Target, UPF0235 protein RB8260 from Rhodopirellula: MMSEPGAGLDRQCDGLTWRFRVRVTPKAKKASVGGLHDGALKVSVHTVPEDGKANKAVIASLAKWLRVSKGRVAIVAGETSRLKTIVVEFKSQDEMNTADAKLKKELS

Starting design, a 77-residue minibinder: SSYKLRALRIEFRMLMRQVNRAIRRAKSAARRRRARKLKRALRQLRRQARKNPKNIDFKKVRRLLRKIRRKVRRVQQ

Folding the sequences together gives this model.
Amino acid sequence: MMSEPGAGLDRQCDGLTWRFRVRVTPKAKKASVGGLHDGALKVSVHTVPEDGKANKAVIASLAKWLRVSKGRVAIVAGETSRLKTIVVEFKSQDEMNTADAKLKKELS
Amino acid sequence: SSYKLRALRIEFRMLMRQVNRAIRRAKSAARRRRARKLKRALRQLRRQARKNPKNIDFKKVRRLLRKIRRKVRRVQQ
Repeated sequence: MMSEPGAGLDRQCDGLTWRFRVRVTPKAKKASVGGLHDGALKVSVHTVPEDGKANKAVIASLAKWLRVSKGRVAIVAGETSRLKTIVVEFKSQDEMNTADAKLKKELS
Repeated sequence: SSYKLRALRIEFRMLMRQVNRAIRRAKSAARRRRARKLKRALRQLRRQARKNPKNIDFKKVRRLLRKIRRKVRRVQQ
């Protein structure tokens, strides 16, 4: 089962790697990660959308939220779109399980 | 940019693991041969990207990665 109905986030899991979509709101009053829109994780960032600044902020916000290093988070599609495809590569099963528990707790 | 190169590294690793699984789990010699051909194509793409890391055509490489990924999924079906 690559997607779990209880979490609501559409994600593909392969070993220690997640692939999922985020919907980004730039220039937000509050930076945040949470909530769902059409199966995509909502991410709000303070930064403007231009010059890759929003992309760097999205990566940093997701890394902090999932408690993984920034080097493990990548945007693989939608660099110039508010709808982006994210890949996260966890270093261990324990790290992935912790992130999974957070995702289920906060997106239920 | 550094995040694009990081993304390619993750995608190459992920797809390499997937194609290795397709080889191991192939239900026929024909499927295994197709999976091995895809592994060679993936290795060749990775080698070409590594030759000139400062001048990577990210859009082209990602397009080719997506094509290989689709073919690997078909072999696994």

The site lay mainly on the target's strands, where the nonpolar Val73, Ala74, Ile75, Val76 and Val87 were accompanied by the charged Asp14, Arg19 and Glu89. It also took in a helical stretch from Lys70 to Arg72 and loop residues such as Leu16, Glu79 and Phe90.

Every structure and binding outcome described here came from computation rather than experiment. Each design was made from the best so far, the incumbent, and its edits were carried forward only if it improved on that incumbent.

## Design 1

The first edits were p.Ile56Leu, in a binder loop, and p.Arg73Gln, in helix 3. The starting design had no reliable placement on the target, so none of its residues had assignable contacts. In this binder, the pair left predicted binding about the same. Rearranging a hydrophobic side chain and removing one charge did not settle the placement.

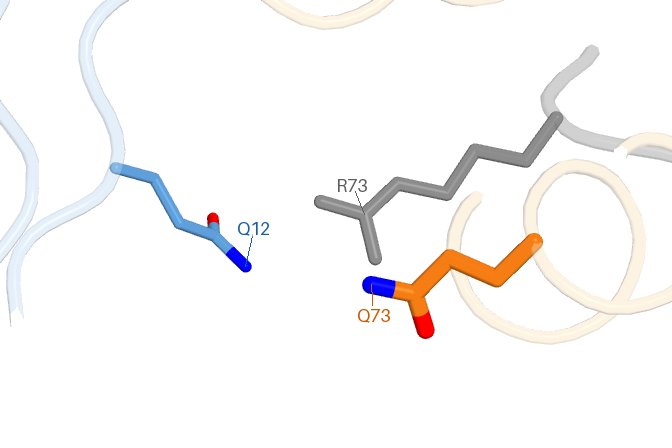
The p.Arg73Gln edit beside target Gln12, with the old side chain in gray, the new in orange and the target in blue. Only one of the repeated predictions is pictured each time, with dashes for its possible hydrogen bonds; the text counts only contacts that most of the models share.

## Design 2

This design combined p.Met14Asn, p.Gln18Ala and p.Arg21Lys in helix 1 with p.Arg69Tyr in helix 3. With these in place, the binder was predicted to bind the target more loosely. Its position remained uncertain, so no contact explained the decline.

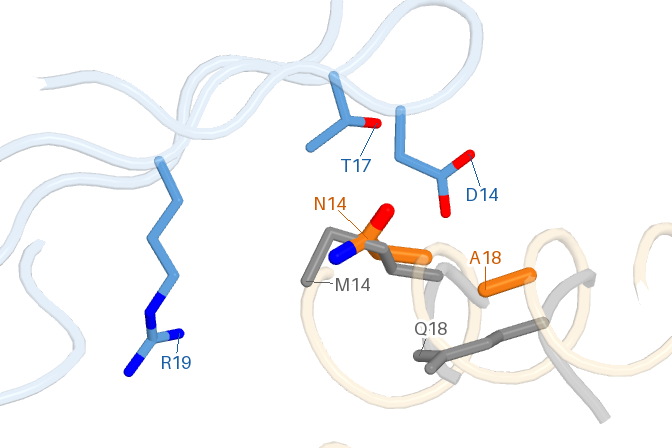
The p.Met14Asn and p.Gln18Ala edits with target Asp14, Thr17 and Arg19.

## Design 3

The single edit p.Ala7Leu enlarged a small side chain in helix 1. What it did, in essence, was reduce predicted binding. The extra hydrophobic surface produced no defined interface.

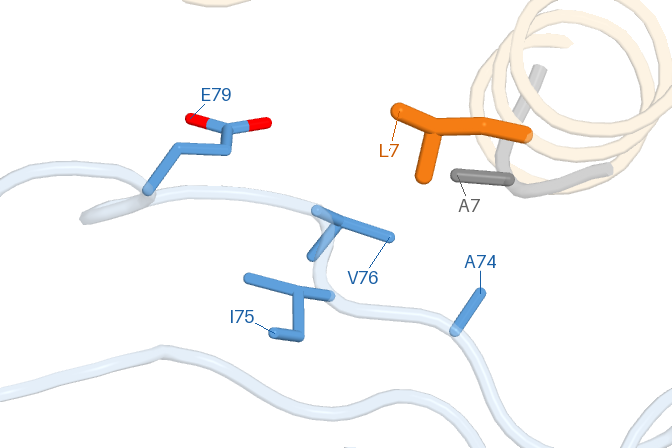
The p.Ala7Leu edit with target Ala74, Ile75, Val76 and Glu79.

## Design 4

Helix 1 received p.Tyr3Phe, p.Ala7Tyr, p.Glu11Pro and p.Arg13Phe. For this variant, the interface was predicted to bind worse. Proline tends to disrupt helices and may have contributed, but no contacts were available to test that inference.

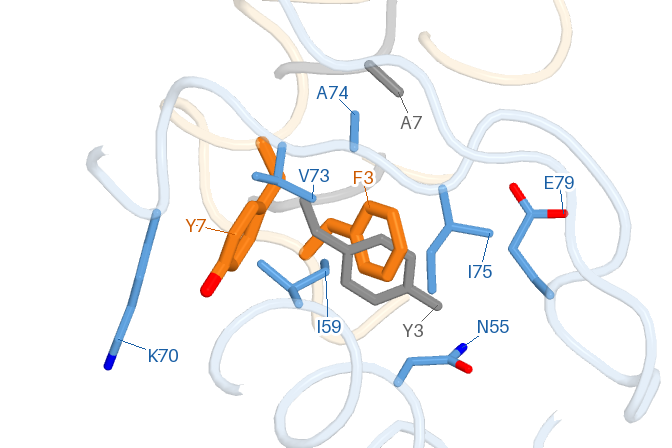
The p.Tyr3Phe and p.Ala7Tyr edits with target residues including Lys70, Ile75 and Glu79.

## Design 5

The edit p.Gln18Glu replaced a helix 1 amide with an acid of similar size. In this binder, it did not appreciably alter predicted binding, and the complex stayed unresolved.

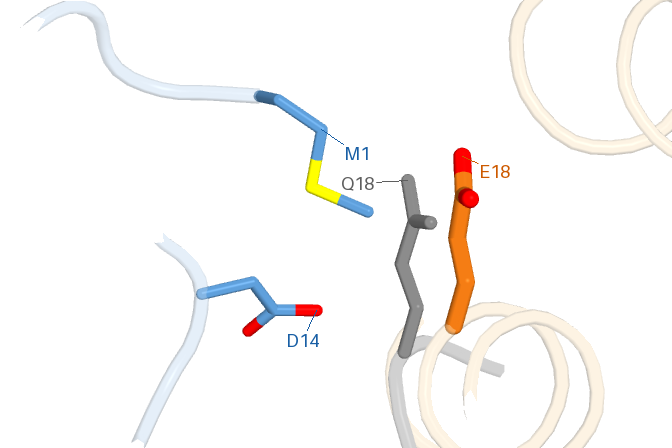
The p.Gln18Glu edit with target Met1 and Asp14.

## Design 6

Here p.Ala7Glu, p.Glu11Ala and p.Arg17Leu in helix 1 accompanied p.Arg69Thr in helix 3. Once these edits were made, the modelled binder held the target more loosely. They relocated an acid and removed two positive charges, but without a dependable structure the cause was unclear.

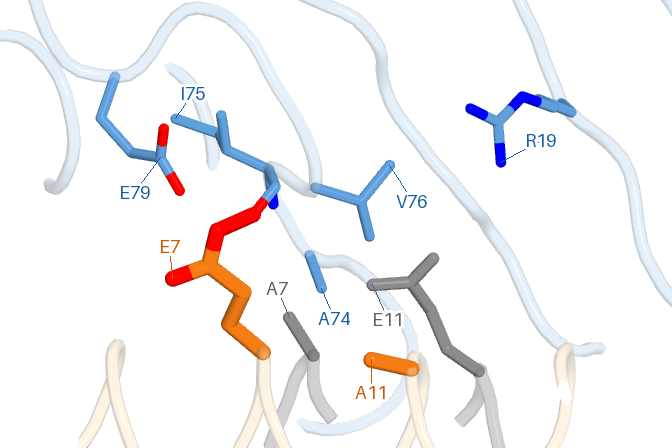
The p.Ala7Glu and p.Glu11Ala edits with target residues including Arg19, Val76 and Glu79.

## Design 7

The edits p.Ala7Trp and p.Arg62Trp put large aromatic rings on helices 1 and 3. Their net effect was to leave predicted binding much as it was. No clear docking emerged, and the starting design remained the incumbent.

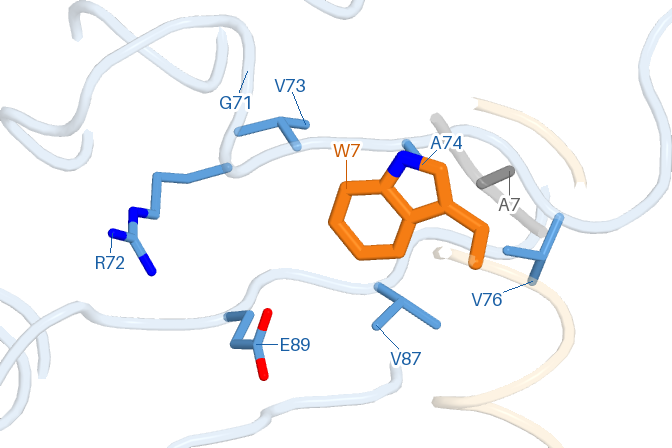
The p.Ala7Trp edit with target residues including Ala74, Val76 and Val87.

## Design 8

This design joined p.Arg6His, p.Met14Val and p.Gln18Asn in helix 1 to p.Arg73Gln in helix 3. For this variant, the interface was predicted to bind better, and it became the incumbent.

The binder now had a defined position. Its His6 lay against target Gly71 and Ala74 and hydrogen-bonded to the backbone of target Val73. Binder Val14 met target Thr17 and Glu89, binder Asn18 hydrogen-bonded to target Asp14, and binder Gln73 touched target Met1. Shorter side chains may have let helix 1 approach the strands, although no single edit could be credited.

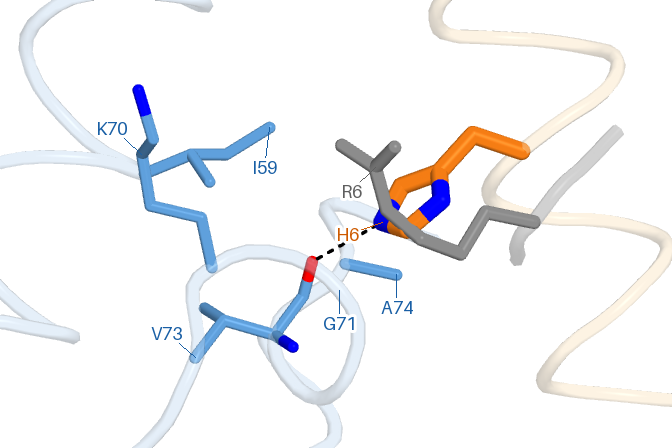
The p.Arg6His edit with target residues including Gly71, Val73 and Ala74.

## Design 9

The edit p.Ile10Leu changed a helix 1 residue that rested on target Arg72, Val73 and Ala74. In this binder, it greatly boosted predicted binding and was carried forward.

Leu10 kept those contacts and also reached target Val87 and Glu89. Binder Arg13 gained a hydrogen bond to the backbone of target Gly71, while binder Arg17 gained one to the backbone of target Phe90 and met target Leu16. Binder Arg21 lost its salt bridge to target Asp14. Leucine branches farther from the backbone than isoleucine, which probably suited the nonpolar patch and seated the neighbouring helical turns better.

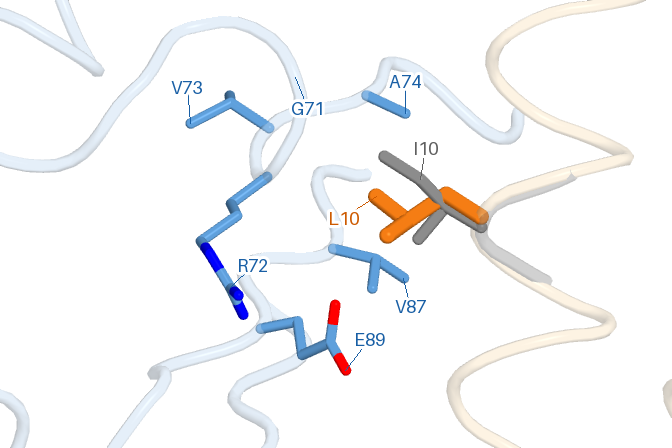
The p.Ile10Leu edit with target Gly71 to Ala74, Val87 and Glu89.

## Design 10

The edit p.Glu11Lys reversed the charge of a helix 1 residue that formed a salt bridge with target Arg19 and touched target Val76. With lysine installed, the binder was expected to bind far more loosely. It could no longer be placed reliably, plausibly because attraction to Arg19 had become repulsion.

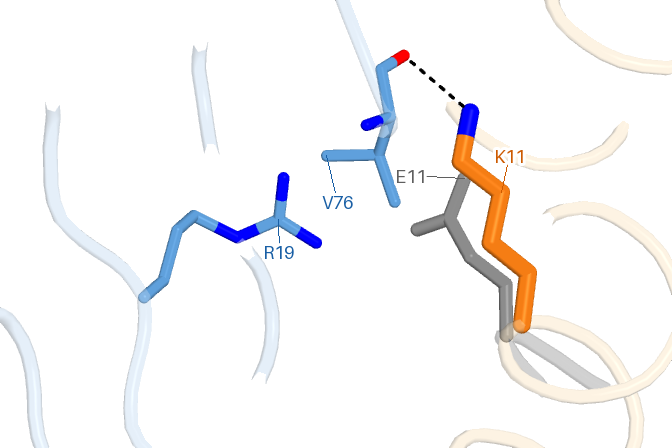
The p.Glu11Lys edit with target Arg19 and Val76.

## Design 11

Helix 1 received p.Leu10Ile, p.Arg13Phe, p.Val14Ala and p.Arg17Ile. In the incumbent, Leu10 covered the nonpolar patch, Val14 touched target Thr17 and Glu89, and both arginines paired with that glutamate. What the edits did was sharply reduce predicted binding. The defined interface vanished, probably reflecting some mixture of poorer packing and lost polar bonds.

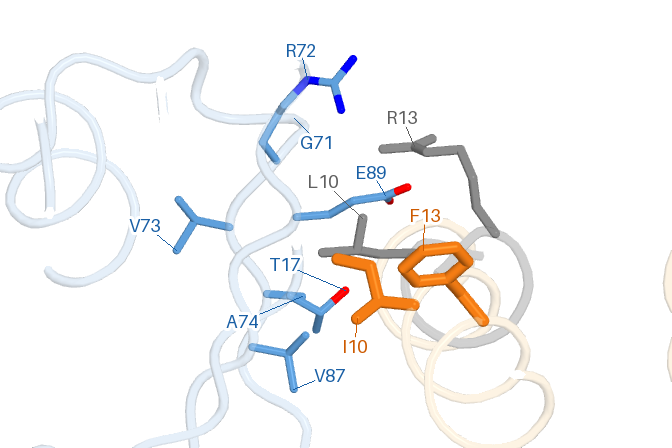
The p.Leu10Ile and p.Arg13Phe edits with target residues including Gly71, Val87 and Glu89.

## Design 12

The helix 1 edits p.Glu11Asp and p.Asn18Lys altered the partners of target Arg19 and Asp14, respectively. For this variant, the computed interface bound far worse, and its geometry became uncertain. Aspartate may have been too short to reach Arg19 despite keeping the charge, although the lysine could also have been responsible.

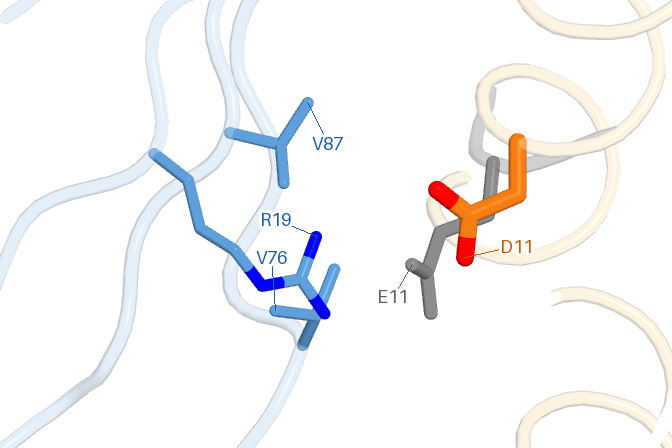
The p.Glu11Asp edit with target Arg19, Val76 and Val87.

## Design 13

This design paired p.Arg13Lys with p.Asn18Glu. Binder Arg13 had engaged target Glu89 and the Gly71 backbone, while binder Asn18 lay against target Asp14. In this binder, the pair greatly reduced predicted binding. No dependable placement remained. Lysine may have been unable to serve both of arginine's partners, and the new glutamate may have repelled Asp14.

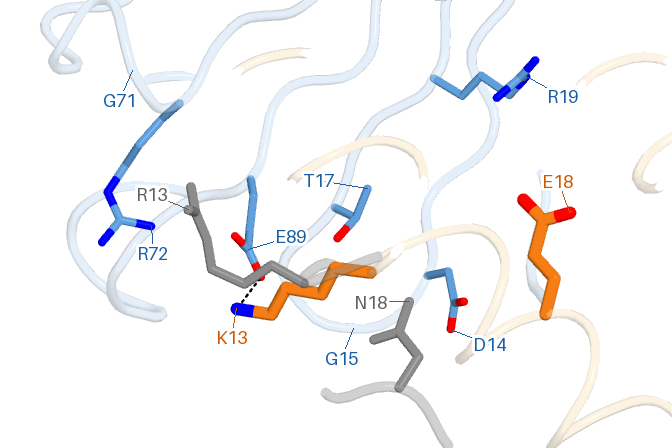
The p.Arg13Lys and p.Asn18Glu edits with target residues including Asp14, Gly71 and Glu89.

## Design 14

The edit p.Arg13Gln changed only the arginine linking target Gly71 and Glu89. Once it was introduced, the binder was predicted to bind much more loosely and lost its defined position. Glutamine could still donate hydrogen bonds, so this isolated edit suggested that the site needed arginine's charge, its reach or both.

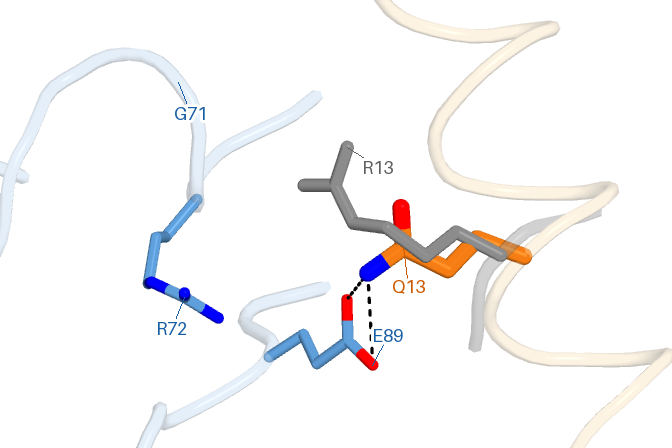
The p.Arg13Gln edit with target Gly71, Arg72 and Glu89.

## Design 15

Farther along helix 1, p.Arg25Asn replaced a residue with no persistent target contact. What it did, essentially, was leave predicted binding as it was. Asn25 likewise found no regular partner, which fitted the outcome. Binder Arg21 regained its salt bridge with target Asp14, but design 9 remained the incumbent.

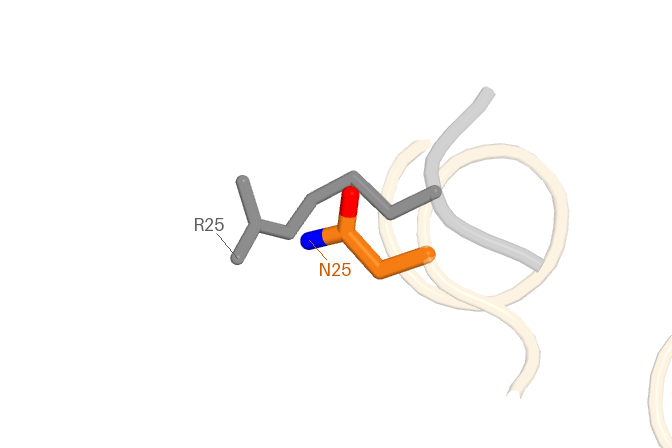
The p.Arg25Asn edit, with no target residue near enough to be drawn.

## Design 16

The edits p.His6Phe and p.Arg17Phe replaced residues that hydrogen-bonded to the target backbone at Val73 and Phe90, respectively. Binder Arg17 also paired with target Glu89. For this variant, the interface was predicted to bind far worse. The docking became unreliable, probably because phenylalanine side chains could supply none of these polar bonds, though the two edits were not separated.

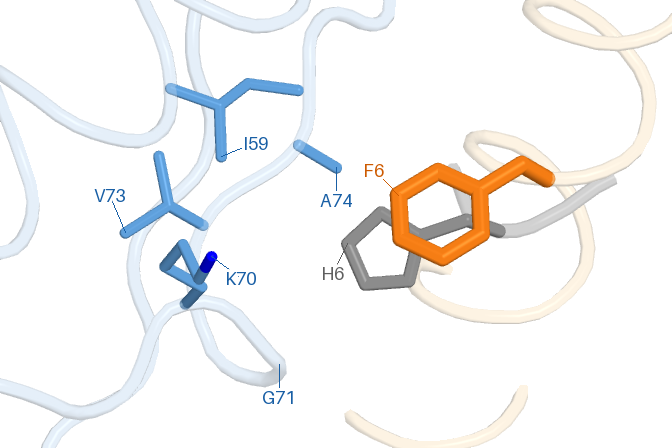
The p.His6Phe edit with target residues including Gly71, Val73 and Ala74.

## Design 17

This design combined p.Lys4Tyr, p.Arg17Met and p.Arg21Ser in helix 1 with p.Gln73Tyr in helix 3. In the incumbent, Lys4 had no lasting contact, Arg17 engaged target Leu16, Glu89 and Phe90, Arg21 touched target Gly15, and Gln73 grazed target Gln12 and Asp14. In this binder, the edits strongly reduced modelled binding and left no clear interface. Loss of the polar bonds of Arg17 was a plausible cause, but that residue was never edited alone.

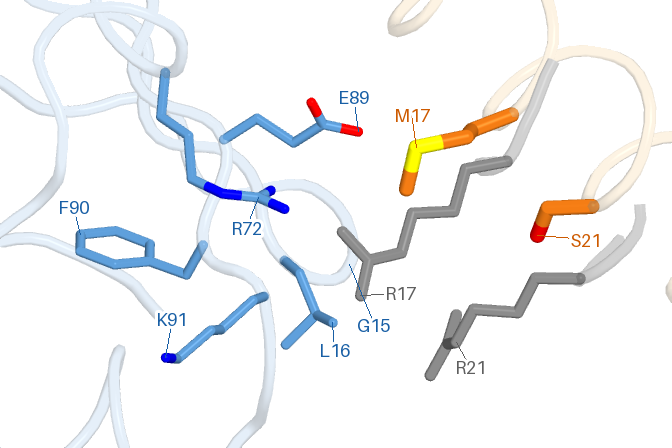
The p.Arg17Met and p.Arg21Ser edits with target residues including Gly15, Leu16, Glu89 and Phe90.

## Design 18

The helix 1 edits p.Tyr3Ser and p.Arg25Asn removed a ring that lay against target Glu79 and an arginine with no regular partner. With both in place, the binder was predicted to bind more tightly, and it became the incumbent.

Neither new residue contacted the target consistently, so their contacts did not explain the gain. Because p.Arg25Asn alone had changed little, the benefit probably came from p.Tyr3Ser or from the combination.

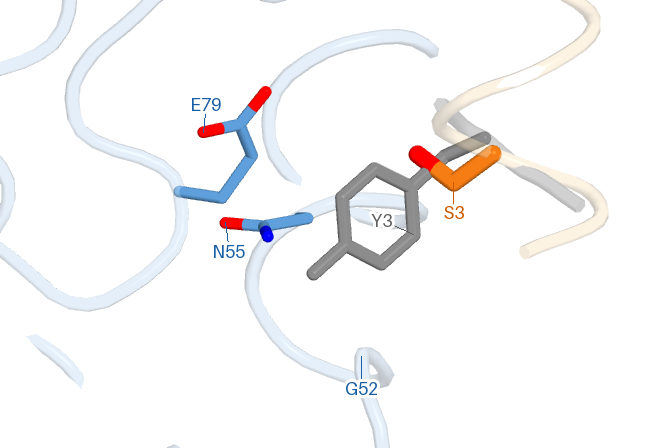
The p.Tyr3Ser edit with target Gly52, Asn55 and Glu79.

## Design 19

The edits were p.His6Asn and p.Arg21His in helix 1, with p.Arg62Gln and p.Gln73Ser in helix 3. In the incumbent, His6 bonded to the target Val73 backbone, Arg21 and Arg62 formed salt bridges with target Asp14 and Glu79, respectively, and Gln73 touched target Met1. What these edits did was greatly reduce predicted binding. The binder lost its settled position, perhaps through removal of the salt bridges or a poorer fit at position 6.

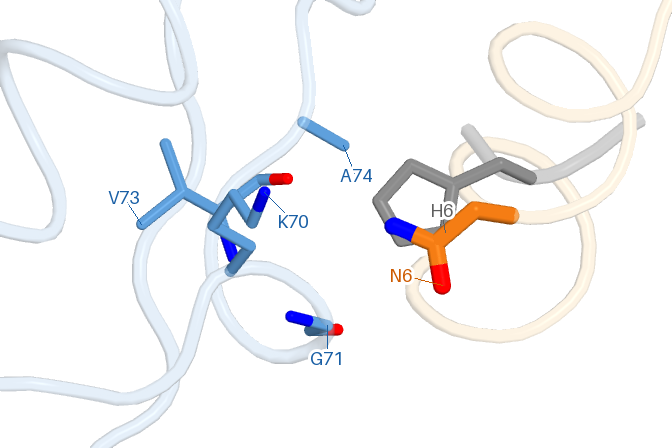
The p.His6Asn edit with target Lys70, Gly71, Val73 and Ala74.

## The resulting interface

The best overall was design 18: SSSKLHALRLEFRVLMRNVNRAIRNAKSAARRRRARKLKRALRQLRRQARKNPKNIDFKKVRRLLRKIRRKVQRVQQ

It carried p.Tyr3Ser, p.Arg6His, p.Ile10Leu, p.Met14Val, p.Gln18Asn, p.Arg25Asn and p.Arg73Gln. Its interface was confidently modelled, and it was predicted to bind far better than the starting design.

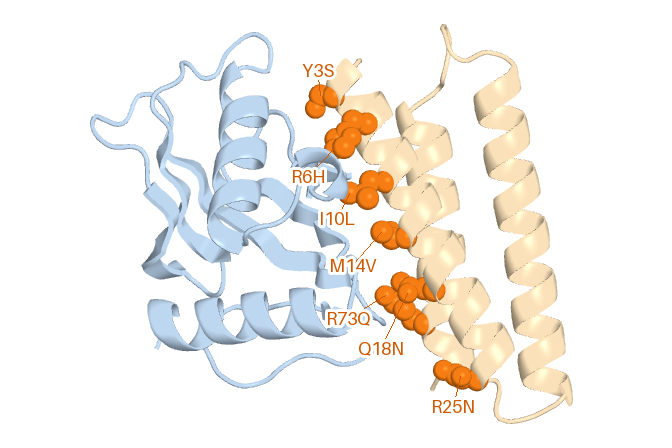
The final complex, with the target in pale blue, the binder in pale orange and side chains that differ from the start as orange spheres.

The predictions favored a binder that laid one face of helix 1 across the site, with a small hydrophobic centre among polar contacts. Single edits gave the firmest support to three binder positions: leucine at 10 for target Val73, Ala74 and Val87, glutamate at 11 for target Arg19, and arginine at 13 for target Glu89 and the Gly71 backbone.

Combined edits lent less direct support to binder His6 and Arg17 as partners for the target backbone, a compact Val14 beside target Thr17, and a neutral Asn18 and basic Arg21 near target Asp14. Helix 3 added contacts from Arg62 to target Glu79 and from Gln76 to target Asp14, while a small serine appeared preferable to tyrosine at binder position 3. The predictions argued against isoleucine at binder position 10, charge reversal at 11, neutralising 13, and exchanging the polar side chains at 6, 13 and 17 for hydrophobic bulk.